The site this binder has to cover makes mixed demands. Its centre is greasy and partly aromatic, which calls for close-fitting nonpolar side chains. Around that centre lie acids and bases in close proximity, so a charge that suits one neighbour can repel the next. A good binder must fill the greasy ground without crowding it and place its polar groups with care. The target is a putative hydrolase from Leptospira, and the binder is a nanobody, a single antibody domain. Structures and outcomes alike are computer predictions, and no experiment has checked them.

Target sequence: MLPYQSFVNQLSRDFDAIPDTSETKSGVIFPLFGSKETAEGIILTERAKHLKSHPGQISFPGGVMETSDPNLLVTALREWEEEMGVERTALDILGKLQGLHTRTGFHITPFLAKYDGDFTFSQNKDEVERIILLPFSDLWTRPFYAIQIPGREPNHFAYYFDLPDGLLWGATCEMILRFLKEHSPFDRSPQIVQPNLTKPPYLDPKSL

Starting design: EVQLVESGGGLVQAGGSLRLSCVASGIGYNLKSMAWYRQPPGNERDWVATILRFTSSPADSVKGRFTVSRDNAKNTLYLQMNSLEPEDTATYYCWDITYSIWGQGTLVTVSS

Here is the predicted structure of the unmutated complex.
Amino acid sequence: MLPYQSFVNQLSRDFDAIPDTSETKSGVIFPLFGSKETAEGIILTERAKHLKSHPGQISFPGGVMETSDPNLLVTALREWEEEMGVERTALDILGKLQGLHTRTGFHITPFLAKYDGDFTFSQNKDEVERIILLPFSDLWTRPFYAIQIPGREPNHFAYYFDLPDGLLWGATCEMILRFLKEHSPFDRSPQIVQPNLTKPPYLDPKSL
Amino acid sequence: EVQLVESGGGLVQAGGSLRLSCVASGIGYNLKSMAWYRQPPGNERDWVATILRFTSSPADSVKGRFTVSRDNAKNTLYLQMNSLEPEDTATYYCWDITYSIWGQGTLVTVSS
């Protein structure tokens, strides 16, 4: 449970700004659900299994900026509508979070939003396998791991949550962890484990 | 079709005040999440202030001097500008965040 008043005044609200980077720019909605006054969890998607990139991964709704998008918030809102089948007016935009640079050459800008609608989404099955409701209680209680990915710099860890809905990792997990560190009392230390796969996701939850 | 029309710009001496208005029109349209941006002559647009359903945020450069507000009954967004400085000279635009709709702008010139 996170009261909106505990963090909303800290957020950037220059929504038209575009990151000064040569990376491929993308925008995602970081959608919170809960009561009128408190955030209780995060709405995520499971990517469709036939997609070429990141099939079956837990991710935020969003995508790559198109030439017709005047800014990344428009990108994120357009992708939200396309993927979730819900109008953007169901979102109250709270602020812009710090962007994330991925190893694959993307810059991801997350837009924190409050979702006030019901959970009867009409998701686009070509892009979204299912909708995932991630309660904050799972982030405090579920197994939380770190690994050092083989061949990467020492002390660079990848972080994982073993959730009921699947493995949360990668850019999505990193954006969630940044949010929790900056805007919540979250202070868990991960269990450091050895990688047991040589390629992504590097950690097989079945072997834990 | 939603339209946003700004007004209230003009010439003002440094230290003075102006209030900008942005009137929204369109069938079924109601103000929700709105912002003010400004474009100084020869420069890119700068963020001025944002108003959301339950909070508002000025940019650091105008904090304490500018206040954004709205009157939902009139579908009108306001920008109260106090203690104006020559660097506040710009064309001021209102913006609907949800649909990315821009007004045509109103010019504010602050003389020293």

Residues are numbered sequentially along each chain, not by an antibody scheme. In the starting model, three binder loops and part of the framework meet the target. In CDR1, K32 forms a salt bridge with the target's D92 and hydrogen-bonds to the backbone of T89 and L91. In CDR2, T50 and L52 lie against the target's R13, L52 and F54 touch L94, and R53 pairs with the acids D92 and D116. In CDR3, W95 and I97 cover the target's F15, while T98 and Y99 sit by R88. From the framework, Y37 and W47 hydrogen-bond to the loop running from R13 to D16.

The first variant carries two CDR3 mutations, W95Y and S100W, and its modelled interface deteriorates sharply. The starting design stays the current lead. W95 rests on the target's F15, D16 and N71, while S100 only grazes P70, N71 and V74. With both changes the model finds no reliable placement for the binder, so no new contacts can be read. Tyrosine is smaller than tryptophan, and tryptophan is far larger than serine; a poor fit at either place could be responsible, and this variant cannot separate them.

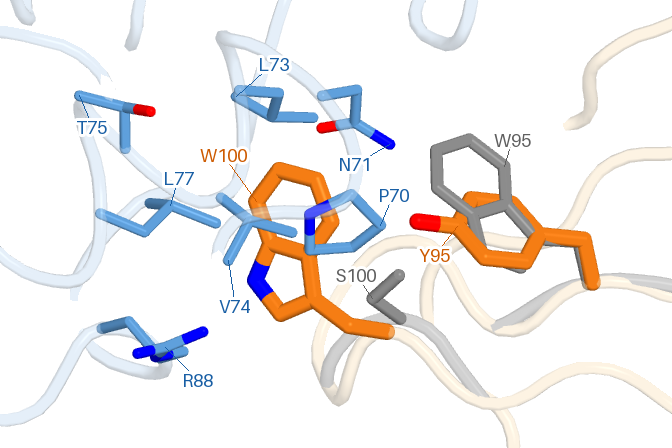
W95Y and S100W, laid onto the earlier design's pose, near the target's P70, N71, V74 and R88, with old side chains gray, new ones orange and target residues blue. Only one of the repeated predictions is pictured each time, with dashes for its possible hydrogen bonds; the discussion ignores those that don't recur across predictions.

The next variant joins K32H in CDR1 to S100F in CDR3, and it is expected to be a much weaker binder than the current lead, which is kept. K32 supplies a salt bridge to the target's D92 and hydrogen bonds to the backbone of T89 and L91. Histidine is shorter and carries less positive charge, so it may serve these partners poorly. Yet S100F also puts a large ring where a small serine was, and the binding pose is lost altogether, so the blame remains shared.

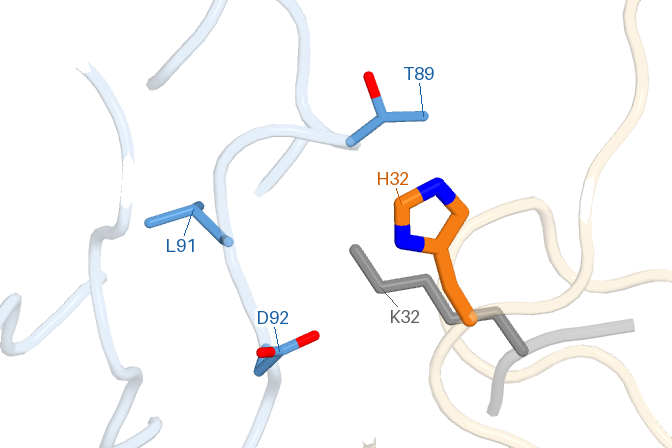
K32H near the target's T89, L91 and D92.

L52E in CDR2 and T98L in CDR3 come together in the variant that follows, and the modelled interface deteriorates sharply, leaving the current lead in place. L52 lies against the target's R13 and L94; T98 touches R88, and its backbone hydrogen-bonds to that same residue. The variant yields no dependable pose. A likely factor is the glutamate, whose charge is a poor match for greasy L94 even with R13 close by, but the pair alone does not prove it.

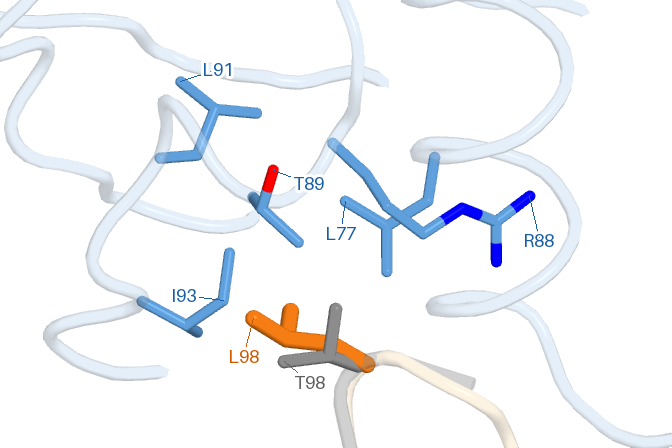
T98L, laid onto the earlier design's pose, near the target's L77, R88, T89, L91 and I93.

With R53K in CDR2 and T98V in CDR3, the modelled interface holds level, and the current lead is not replaced. K53 keeps the salt bridge to the target's D92 but loses the one R53 makes with D116. V98 retains both the contact with the target's R88 and the backbone hydrogen bond to it. Since lysine preserves the positive charge and valine is close to threonine in size, the small net effect is plausible, though opposing effects could also cancel.

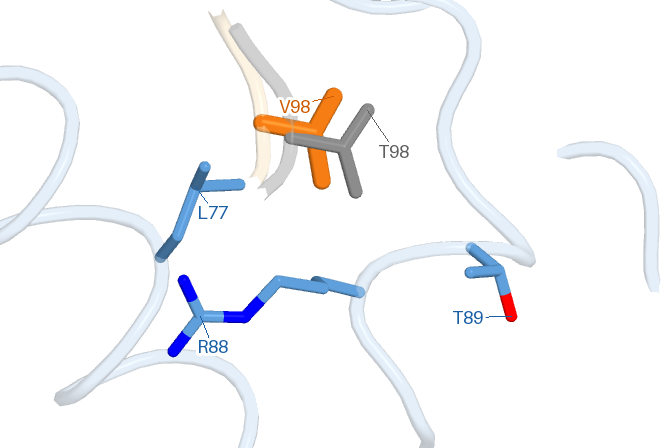
T98V near the target's L77, R88 and T89.

I97L, a single mutation in CDR3, improves the modelled interface, and this variant becomes the current lead. I97 rests on the target's F15 alone; L97 keeps that aromatic contact and also reaches L73. Isoleucine and leucine are equally greasy and equal in size but branch differently, so the gain probably reflects a better match of shape to this nonpolar pocket.

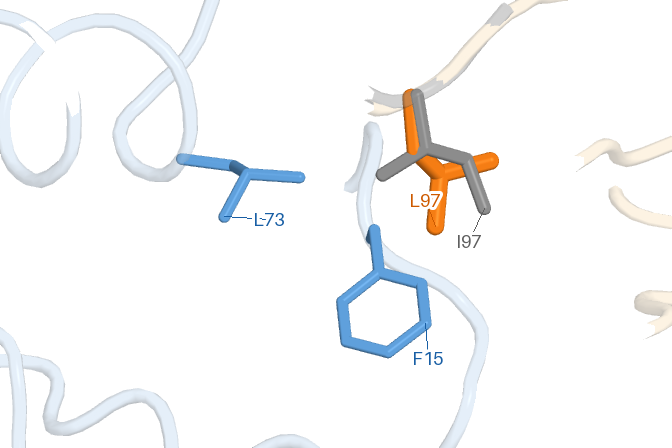
I97L near the target's F15 and L73.

S100F now appears by itself, on the lead carrying L97, and it is expected to be a much weaker binder; the lead is unchanged. S100 makes only slight contact with the target's P70, N71 and V74. Phenylalanine might have been thought to add greasy contact there, but the model no longer places the binder with any certainty. Its bulk is the probable problem. The result also shows that S100F is damaging without K32H, which leaves the effect of K32H itself unknown.

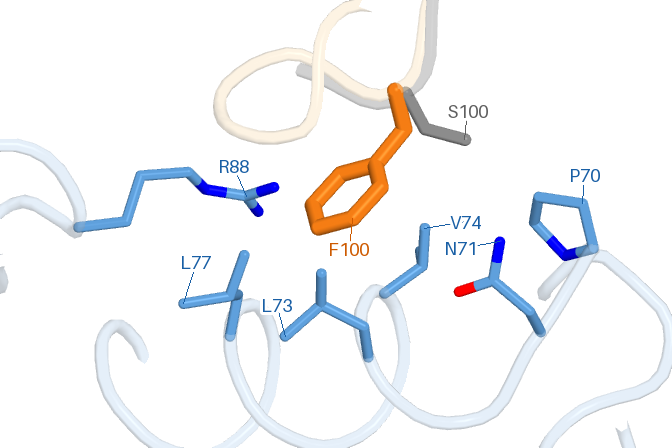
S100F, laid onto the earlier design's pose, near the target's P70, N71, L73, V74, L77 and R88.

S57G, in CDR2, brings a large improvement in the modelled interface, and the variant is carried forward as the current lead. The mutation gives up a hydrogen bond between S57 and the target's R13, leaving G57 with only slight contact there. In exchange, the neighbouring loop residues gain: L52 now meets the target's F15, F54 meets V8, and the backbone of F54 hydrogen-bonds to Q5. The inference is that removing a side chain lets the loop settle closer, and that this is worth more than one polar contact.

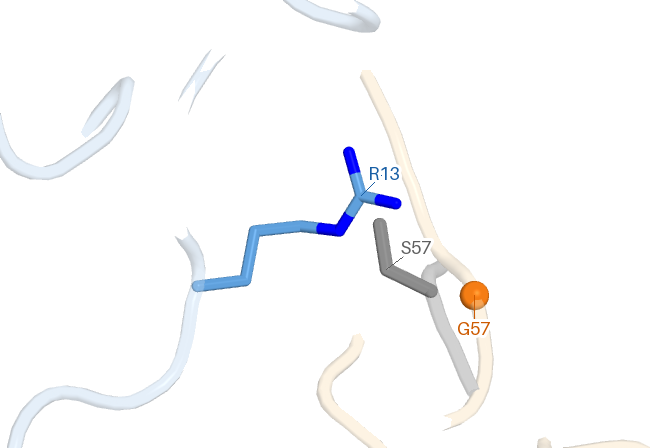
S57G near the target's R13.

S56T, next door in CDR2, makes the modelled interface deteriorate, and the lead with G57 is retained. S56 has little to lose, since it only brushes the target's R13, and T56 has no lasting contact at all. Threonine is slightly larger than serine, but the contacts do not really explain why so small a change should cost anything.

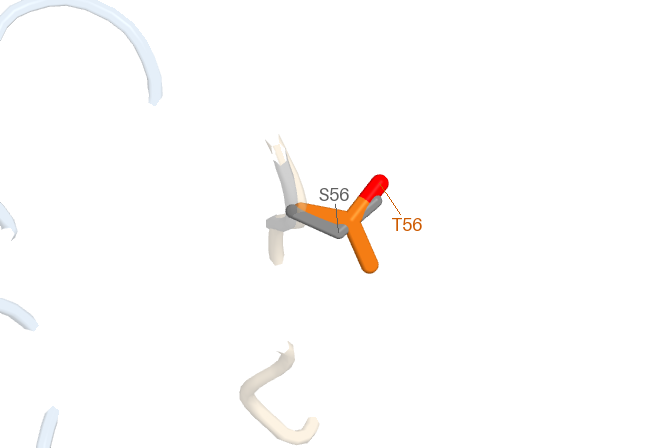
S56T in CDR2, with no target residue close enough to be drawn.

R53S in CDR2 and S100N in CDR3 are made together, and the variant is expected to be a stronger binder, so it becomes the current lead. R53 pairs with the target's D92 and D116 but also sits near K114, which has the same charge. S53 keeps a hydrogen bond to D92, and the binder's K32 shifts its salt bridge from D92 to D116, losing its hydrogen bond to the backbone of L91. S33 now touches the target's I93, and N100 lies against V74. Relief of the repulsion from K114 may contribute, but the two mutations are never tested apart.

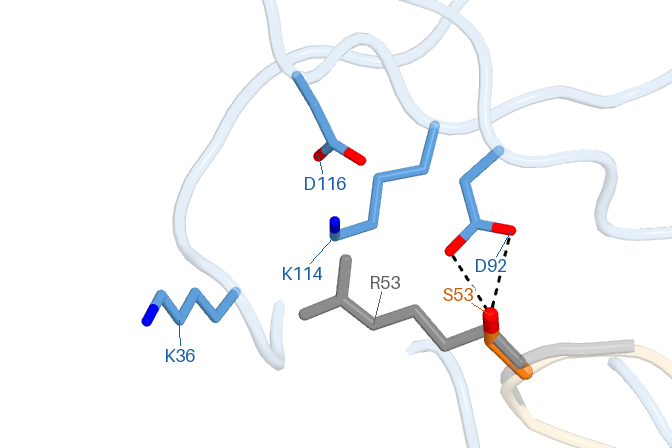
R53S near the target's K36, D92, K114 and D116.

L52P is a single CDR2 mutation, and with it the modelled interface deteriorates sharply; the lead does not change. In this lead, L52 covers the target's F15, I93 and L94. P52 has only faint contact with V8, D92 and L94. New hydrogen bonds from S33 and from the backbone of S53 to the target's strand do not compensate, while T55 loses its bond to N9 and the framework's W102 loses D16. Proline's smaller side chain probably fills the greasy patch too poorly.

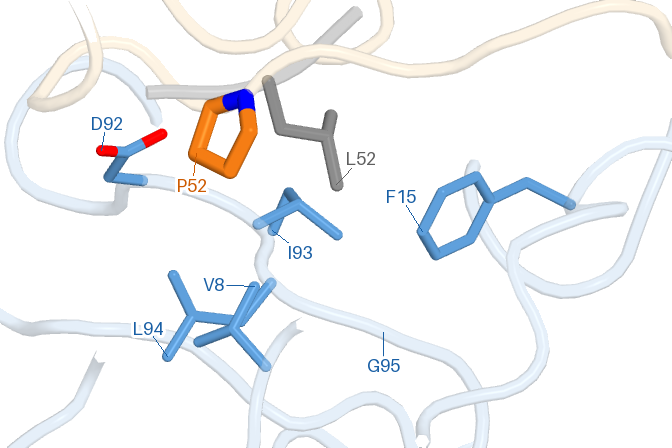
L52P near the target's V8, F15, D92, I93, L94 and G95.

F54I and G57L, both in CDR2, make up the next variant, which is expected to be a much weaker binder than the current lead. Nothing is carried forward. F54 spreads over the target's Y4, V8, L94 and K114, and its backbone hydrogen-bonds to Q5; I54 keeps only Y4 and L94. L57 gains contact with R13, while L52 moves off F15 and onto R13. The smaller, non-aromatic isoleucine may cover too little, and leucine may crowd the place glycine left open. The two effects cannot be told apart.

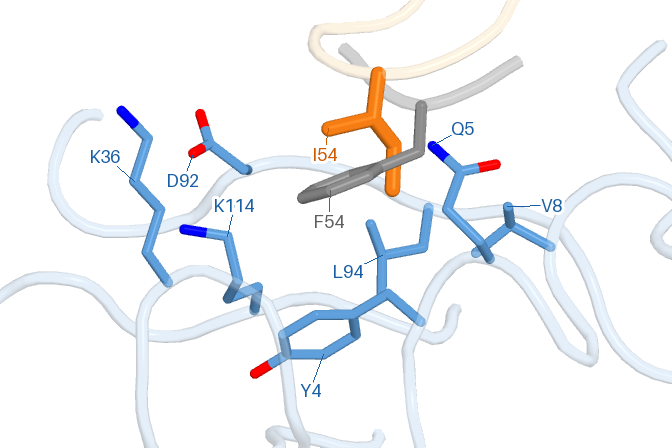
F54I near the target's Y4, Q5, V8, K36, D92, L94 and K114.

T55S, also in CDR2, leaves the modelled interface about where it was, and the current lead stands. T55 touches the target's V8 and hydrogen-bonds to N9 and R13. S55 keeps V8 but not those bonds, even though serine has the same hydroxyl group. L52 picks up contact with R13, which may offset part of the loss.

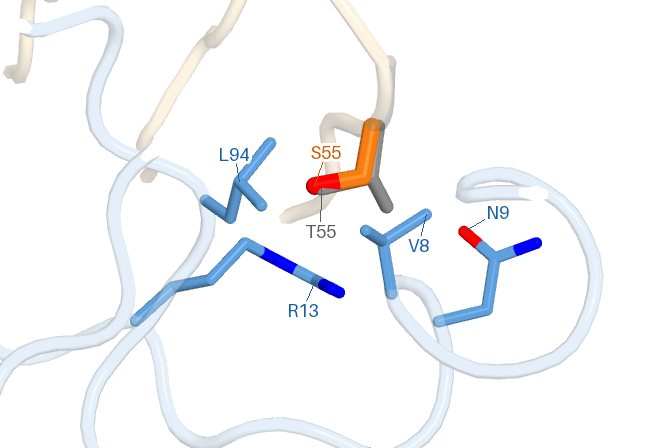
T55S near the target's V8, N9, R13 and L94.

Y29T in CDR1 is combined with T98D in CDR3, and the modelled interface deteriorates sharply, so the lead is kept. Y29 has no steady contact with the target, whereas T98 touches R88 and T89 and its backbone hydrogen-bonds to R88. That makes T98D the likelier culprit, but not a proven one. An acid beside the basic R88 might even be expected to help, so the contacts leave this loss of a credible pose unexplained.

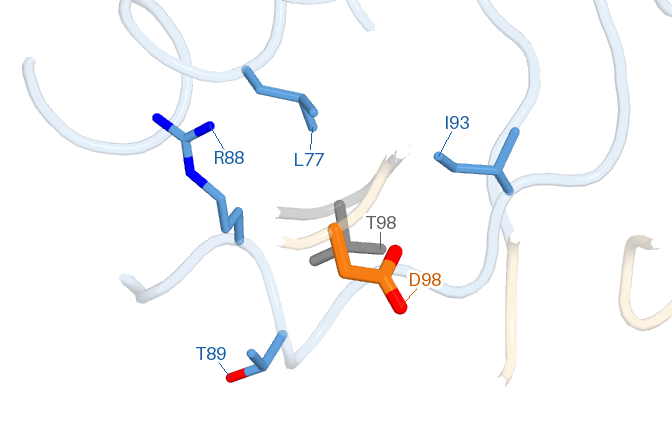
T98D, laid onto the earlier design's pose, near the target's L77, R88, T89 and I93.

S56T returns, this time on the lead that carries S53 and N100, and the modelled interface is essentially unchanged. The lead remains. T56 grazes the target's R13 just as S56 does, although K32 loses its salt bridge to D116. The same mutation is predicted to be harmful on the earlier lead and neutral here, a difference the contacts do not account for.

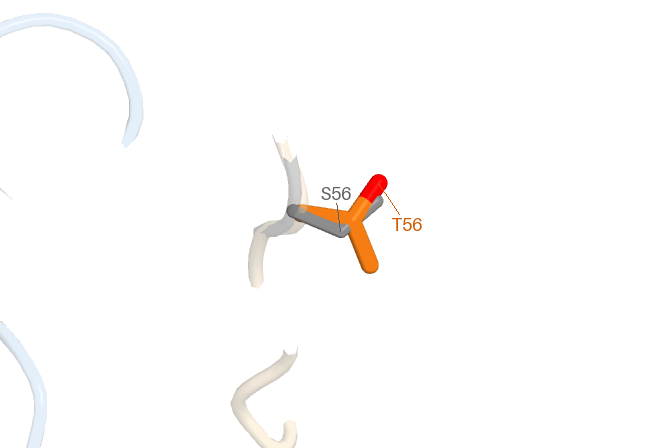
S56T in CDR2 on the later lead, with no target residue close enough to be drawn.

T50W, at the start of CDR2, is expected to make a much weaker binder, and the current lead holds. T50 hydrogen-bonds to the backbone of the target's R13 and touches both R13 and F15. W50 still touches R13 but loses the rest, and the framework's Y37 loses its hydrogen bonds to D14 and to the backbone of F15 and D16. Tryptophan is much larger than threonine, and its bulk probably pushes the nearby framework away from this loop.

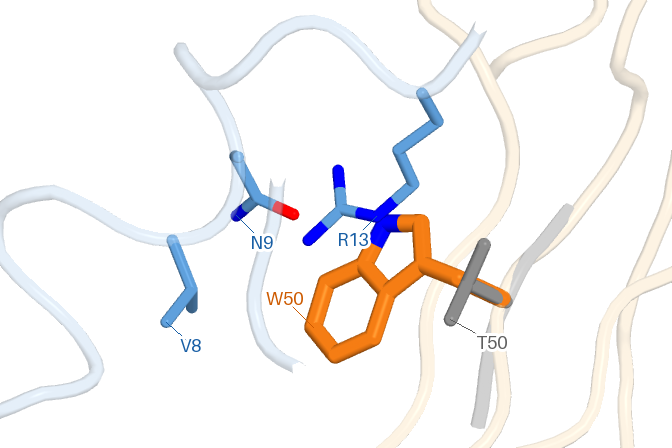
T50W near the target's V8, N9 and R13, with the old binder laid onto the new pose.

T98L, now without L52E, gives a modelled interface on a par with the current lead, which is not replaced. L98 keeps the backbone hydrogen bond to the target's R88, and its side chain exchanges R88 and T89 for the greasy L77 and I93. One set of contacts seems to stand in for the other. Because T98L is tolerated here, L52E becomes the likelier cause of the earlier failure of that pair, though the two tests used different leads.

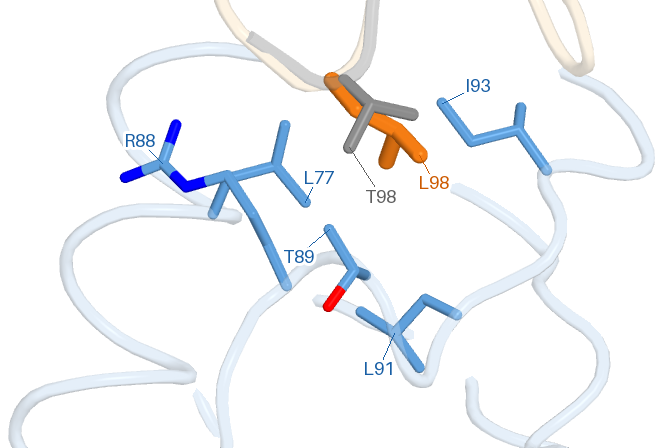
T98L near the target's L77, R88, T89, L91 and I93.

The best design overall is therefore the one carrying I97L, S57G, R53S and S100N, and it is expected to be a much stronger binder than the starting design.

Final design: EVQLVESGGGLVQAGGSLRLSCVASGIGYNLKSMAWYRQPPGNERDWVATILSFTSGPADSVKGRFTVSRDNAKNTLYLQMNSLEPEDTATYYCWDLTYNIWGQGTLVTVSS

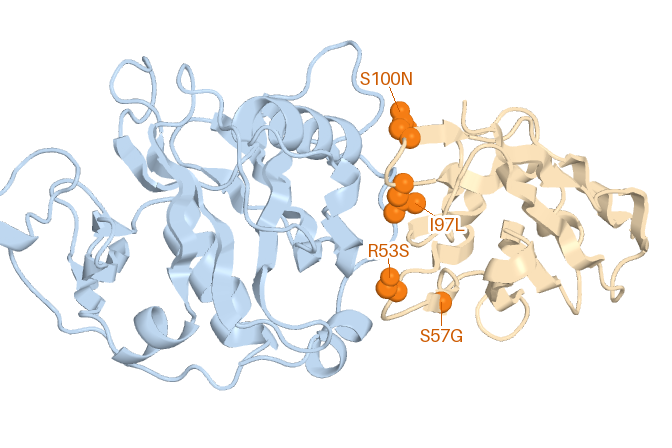
The whole final complex, with the target pale blue, the binder pale orange and the side chains that differ from the start shown as orange spheres.

For this target, the predictions favor a greasy core built from L52, F54, W95 and L97 of the binder, centred on the target's F15 and L94. Position 52 calls for leucine: proline fails there alone, and glutamate fails in a pair. Position 97 also favors leucine, which adds contact with L73. Phenylalanine at 54 and tryptophan at 95 offer broad aromatic surfaces, but their replacements were tested only alongside other mutations, so the need for them is likely, not established.

Room matters as much as grease. The predictions favor glycine at 57, where the loop gains more than serine's hydrogen bond provides, and a small polar threonine at 50, where tryptophan disrupts the framework's hold on the loop from R13 to D16. At 100, phenylalanine is too much; asparagine belongs to the best design, but its own share of the gain is untested.

Around the rim, polar groups must match their neighbours. K32 gives the target's acids a positive partner, while serine at 53 can bond to D92 without setting another positive charge beside K114. Position 98 accepts threonine or leucine, and valine in a pair, all of which keep the backbone hydrogen bond to R88; aspartate there is suspect. Position 55 tolerates serine, and threonine at 56 offers no predicted gain. What the predictions advise against is bulk at 50 or 100, a poor filler at 52, and trading the loop's close fit for one more polar contact.